Target, a Gilvibacter sensor of an ECF-type sigma factor: MKKFYYILLLSFMLIGFSADAQRQRPNPGEIEAQKTAFITNNLDLTPEQAQKFWPIYNASEKRMESIRRQQREALMKVRLNGGAVSDSEAWDLIENLMSWEQSMLDERKNLVAQLKGVVTPQQILKLKRAEEEFKRRLLQAMQRRRKN

Starting antibody Fv: VH: EVQLQQSGPELVQPGASVKISCKTSGYTFTDYIMHWVKQSHGKSLEWIGGIQPGNDSKSYKQSFKDKATLTVDKSSSTAYMELNSLTSEDSAVYYCATKAFAYWGQGTLVTVSA VL: DILLTQSPAILSVSPGERVSFSCRASQSIGIILHWFQQRINGSPRLLIEYADDLASGIPSRFSGSGSGTDFTLTINSVESEDIADYYCQQVFKWPYTFGSGTKLEIK

The site is mostly helical. VL lies against target residues Ala33 to Asn42 and an arginine-rich stretch from Arg137 to Arg145, while VH covers the loop around Asp44 and Thr46. Binder residues are marked VH or VL, the rest belong to the target, and numbering is sequential along each chain.

Every structure and binding effect here is computed, not measured. Each round starts from the best design so far, called the reference.

## Round 1: Two VL loops

Q: What do VL Ile31Phe, Phe92Leu and Lys93Gly do together?

A: Predicted binding is about the same, so the start remains the reference. In CDR-L1, VL Phe31 adds packing against Gln34 and Phe134. In CDR-L3, the smaller VL Leu92 loses Gln34, and VL position 93 has no steady contact either way. The hydrogen bond from VL Ser67 to Arg145 also goes, so gains and losses may cancel.

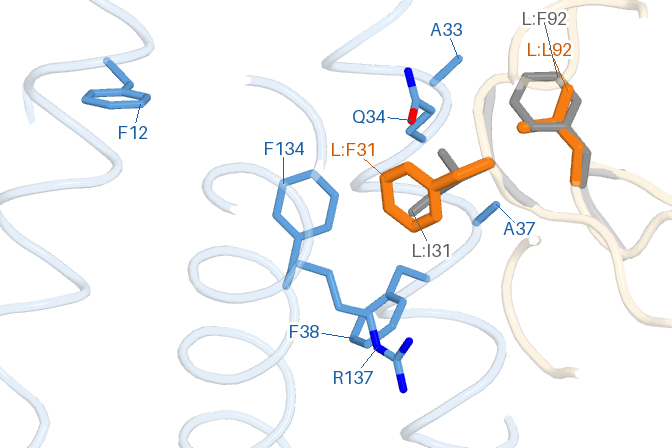
VL Ile31Phe and Phe92Leu, old side chains gray and new ones orange, with target residues including Gln34, Ala37 and Phe134 in blue. In every panel, a dashed line is a polar contact in that particular model; only those that persist from model to model count as bonds in the text.

## Round 2: VH position 57

Q: How does VH Ser57Ala fare?

A: It is predicted to impair binding and is dropped. This CDR-H2 serine hydrogen-bonds to Thr46 and Glu48. Losing its hydroxyl is a plausible cause, though the variant cannot be placed reliably on the target.

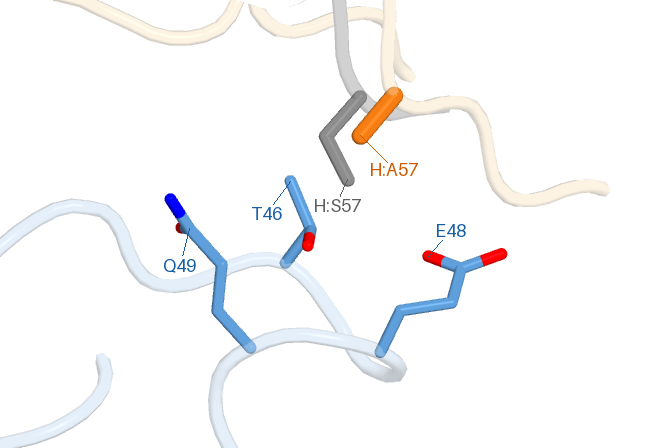
VH Ser57Ala with Thr46, Glu48 and Gln49.

## Round 3: VL position 53

Q: What about VL Asp53Thr in CDR-L2?

A: Predicted binding is stronger, and this becomes the reference. A salt bridge to Arg137 gives way to a hydrogen bond, with packing preserved. A small neutral polar group apparently suits this spot, perhaps because it costs less to strip of water than a carboxylate.

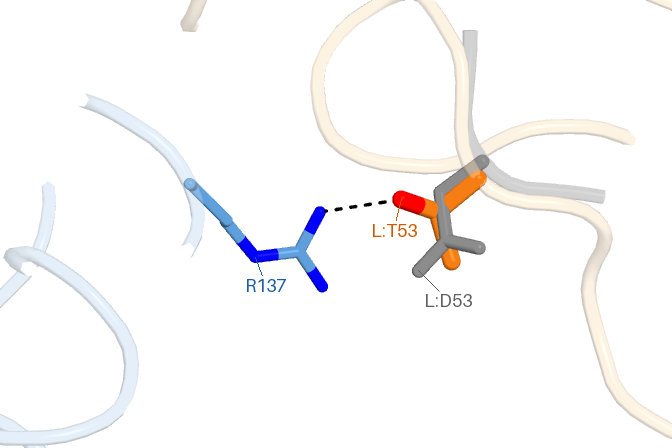
VL Asp53Thr beside Arg137.

## Round 4: Three loops

Q: What follows from combining VH Ser59Met, VL Asp52Tyr and VL Val91Thr?

A: The set is expected to help, and all three are kept. VH Met59 rests against Pro47, as the serine does. VL Tyr52 gives up a salt bridge to Arg144 but lies against both that residue and Ala141. VL Thr91 keeps the backbone hydrogen bond to Asn41 and adds one through its hydroxyl. The gain cannot be assigned to any single substitution.

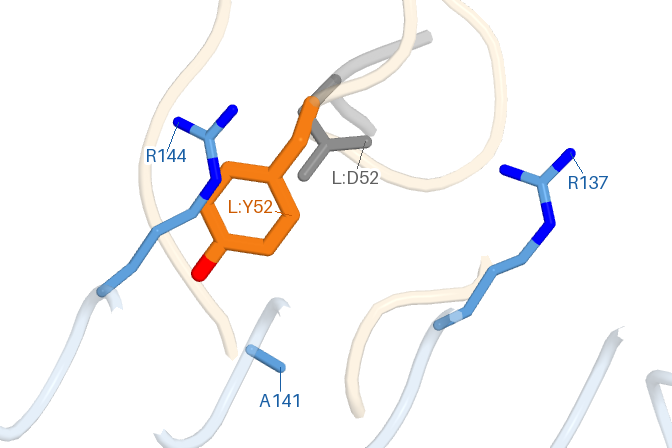
VL Asp52Tyr with Arg137, Ala141 and Arg144.

## Round 5: VL position 31

Q: What does VL Ile31Phe do alone?

A: It gives a better predicted binder, the new reference. The isoleucine offers only a backbone hydrogen bond to Gln34. Phenylalanine keeps it and settles among Gln34, Phe38, Phe134, Arg137, Leu138 and Ala141, so the ring probably helps by covering a largely hydrophobic patch. In round 1, its companion substitutions or the different background may mask this benefit.

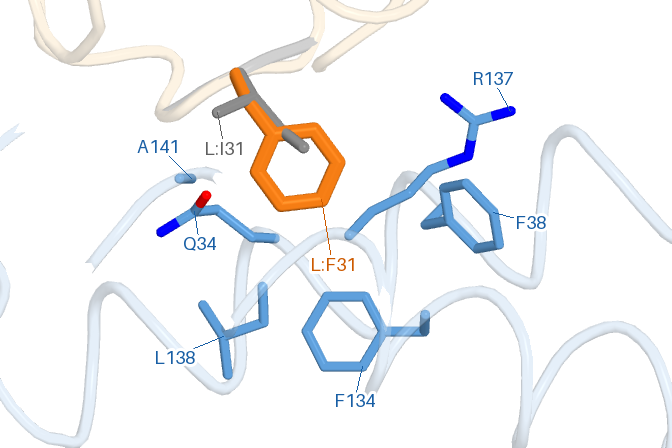
VL Ile31Phe among Phe38, Phe134 and Leu138, with the old binder laid onto the new pose.

## Round 6: VH position 33

Q: How does VH Ile33Met in CDR-H1 compare?

A: Predicted binding is essentially unchanged, and the reference stands. Either residue touches Asp44 and forms a backbone hydrogen bond with it. Nearby, VH Gln52 gains a hydrogen bond to the Asp44 backbone while VH Tyr32 loses its packing there, seemingly an even trade.

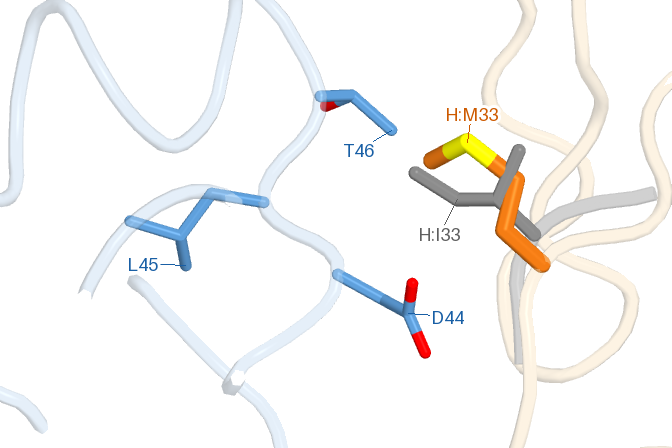
VH Ile33Met with Asp44, Leu45 and Thr46.

## Round 7: VL positions 30 and 32

Q: What happens with VL Gly30Leu and Ile32Phe?

A: Predicted binding is far weaker, and both are discarded. VL Leu30 reaches Glu30, Ala33 and Gln34, where glycine only grazes Gln34. VL Phe32 adds Gln34 and Phe38 to the existing Ala37 contact. Between them, however, VL Phe31 loses Leu138, Ala141 and its backbone hydrogen bond. The bulkier neighbours appear to pull that ring out of place.

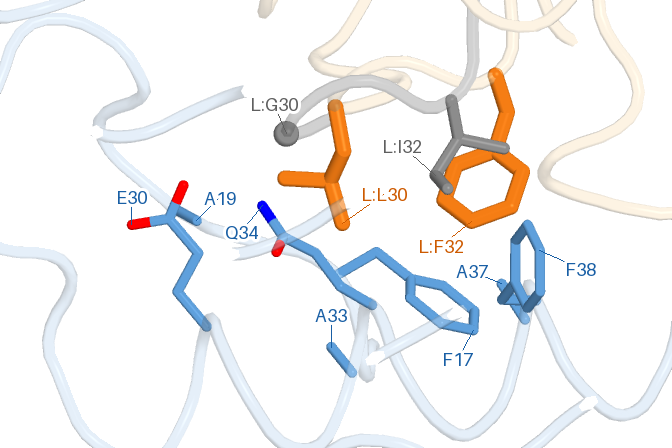
VL Gly30Leu and Ile32Phe with Glu30, Ala33, Gln34, Ala37 and Phe38.

## Round 8: VH position 32

Q: What is the effect of VH Tyr32Arg?

A: It is expected neither to help nor to hurt, so tyrosine stays. Arginine keeps the packing against Asp44 and adds a salt bridge. It also sits near the positive Lys126, and VH Ile33 loses its backbone hydrogen bond, which may offset the attraction.

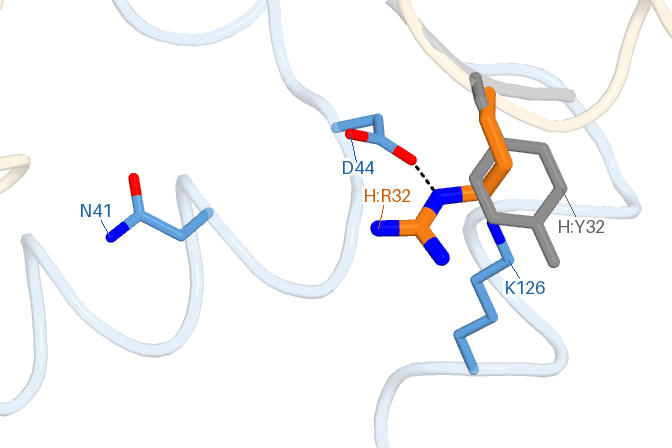
VH Tyr32Arg with Asn41, Asp44 and Lys126.

## Round 9: VL positions 30 and 49

Q: How do VL Gly30Asp and Glu49Arg fare?

A: They are predicted to impair binding severely and are not kept. In the reference, framework residue VL Glu49 forms a salt bridge with Arg137, which an arginine could repel. VL Asp30 would put negative charge near the target's Glu30. Both explanations are tentative, since the variant has no dependable modelled complex.

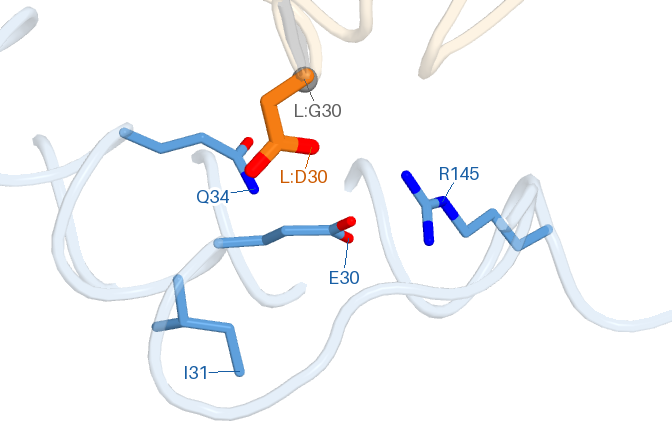
VL Gly30Asp near the target's Glu30 and Gln34, with the variant laid onto the earlier pose.

## Round 10: One change per chain

Q: What do VH Gln52Tyr and VL Gln27Glu do?

A: The pair is predicted to improve binding and enters the reference. VH Gln52 touches Thr46, whereas the tyrosine lies against Asp44 and Gln123 and hydrogen-bonds to Thr120. VL position 27 has no lasting contact before or after. The hydroxyl-tipped ring is thus the likelier contributor, though it is not tested alone.

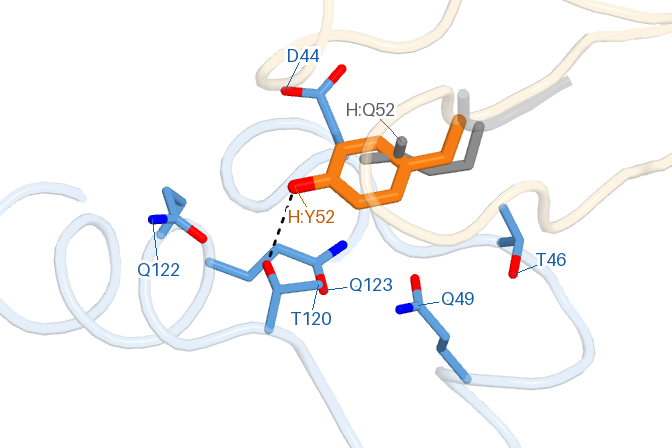
VH Gln52Tyr with Asp44, Thr46, Thr120 and Gln123.

## Round 11: VH position 32 again

Q: What about VH Tyr32Phe?

A: Predicted binding holds about level, and the reference is unchanged. Both rings sit against Asp44, suggesting that the hydroxyl contributes little here.

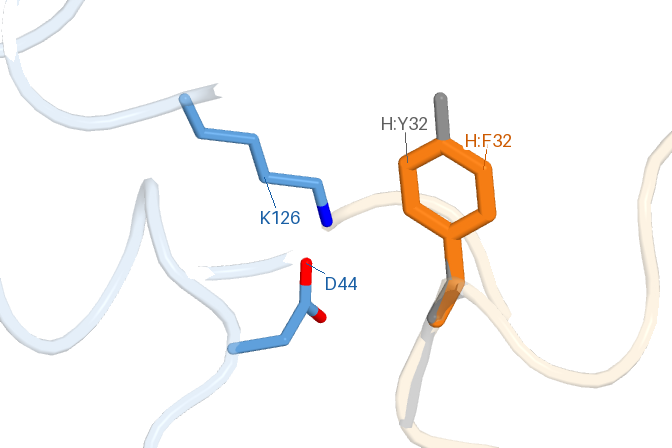
VH Tyr32Phe with Asp44 and Lys126.

## Round 12: VH position 52 and VL position 91

Q: What happens when VH Tyr52Gln and VL Thr91Val restore the starting residues?

A: The result is a poorer predicted binder and is set aside. VH Gln52 returns to Thr46, giving up Asp44, Thr120 and Gln123. VL Val91 retains the backbone hydrogen bond to Asn41 but cannot make the side-chain one. At least one of the replaced residues seems to matter, but their shares are unresolved.

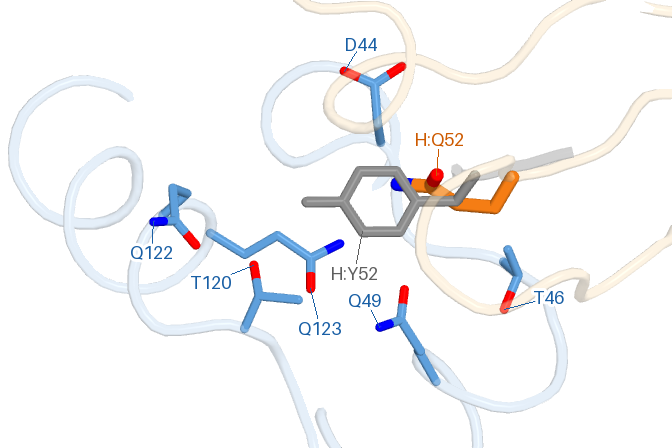
VH Tyr52Gln with Asp44, Thr46, Thr120 and Gln123.

## Round 13: VL positions 30 and 32 again

Q: How do VL Gly30Ser and Ile32Lys compare with the reference?

A: They are expected to hurt greatly, and neither is retained. No trustworthy placement emerges, so contacts cannot settle why. Lysine may bury a charge where VL Ile32 meets Ala37, or the loop may depend on the flexibility of VL Gly30.

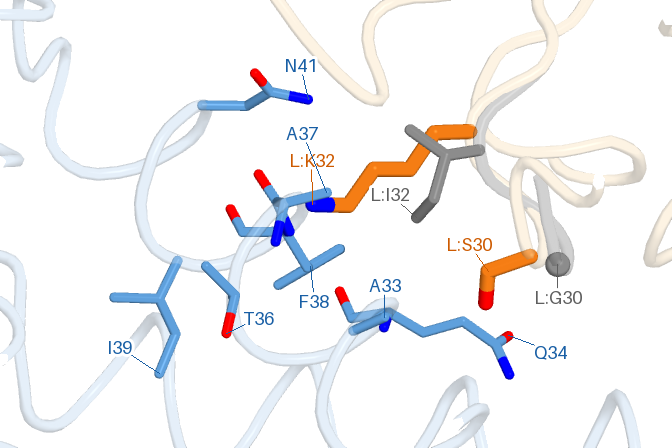
VL Gly30Ser and Ile32Lys near Gln34, Ala37 and Phe38, with the variant laid onto the earlier pose.

## Round 14: VL position 52

Q: What does the reversal VL Tyr52Asp do?

A: Predicted binding is about the same, so tyrosine remains. Packing against Gln140, Ala141 and Arg144 is exchanged for salt bridges to Arg137 and Arg144. Meanwhile, VL Glu49 loses its own salt bridge and VL Phe31 its backbone hydrogen bond. The tie hints that round 4 owes more to its other substitutions, although the background differs.

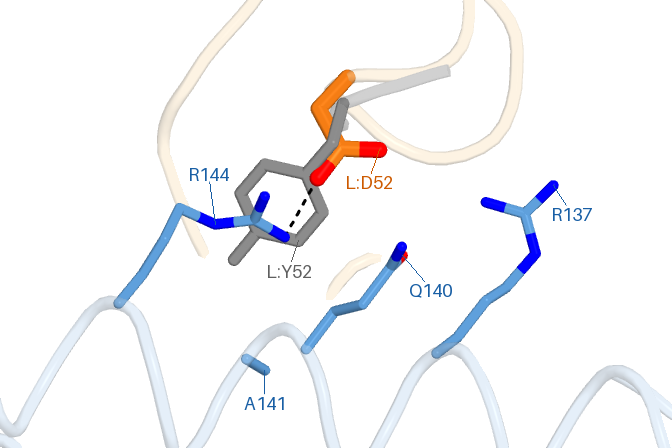
VL Tyr52Asp with Arg137, Gln140, Ala141 and Arg144.

## What the target wants

The best design comes from round 10 and is a far better predicted binder than the start, with a confidently modelled interface. It carries VH Gln52Tyr and Ser59Met, plus VL Gln27Glu, Ile31Phe, Asp52Tyr, Asp53Thr and Val91Thr.

Its sequence: VH: EVQLQQSGPELVQPGASVKISCKTSGYTFTDYIMHWVKQSHGKSLEWIGGIYPGNDSKMYKQSFKDKATLTVDKSSSTAYMELNSLTSEDSAVYYCATKAFAYWGQGTLVTVSA VL: DILLTQSPAILSVSPGERVSFSCRASESIGFILHWFQQRINGSPRLLIEYAYTLASGIPSRFSGSGSGTDFTLTINSVESEDIADYYCQQTFKWPYTFGSGTKLEIK

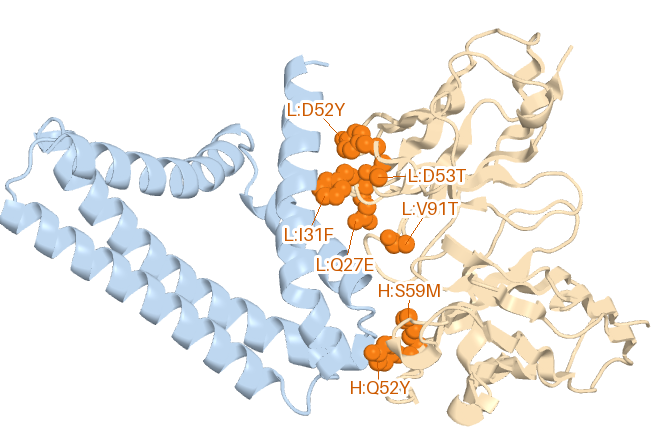
The whole final complex, target pale blue and binder pale orange, with side chains that differ from the start as orange spheres.

The predictions most clearly favor phenylalanine at VL 31, against Phe38, Phe134 and Leu138, and small hydroxyl-bearing residues at VL 53 and VH 57, facing Arg137 and Thr46 respectively. Grouped substitutions also support VH Tyr52 reaching Thr120 and VL Thr91 bonding to Asn41. VL Tyr50, Trp94 and Tyr96 supply further aromatic packing and hydrogen bonds, though no round tests them.

There is latitude at VH 32, VH 33 and VL 52, where the alternatives tried make little predicted difference, even those that add salt bridges. On the evidence of paired changes, the predictions favor keeping VL Gly30, Ile32 and Glu49: avoid bulk or charge on either side of VL Phe31, and avoid positive charge facing Arg137.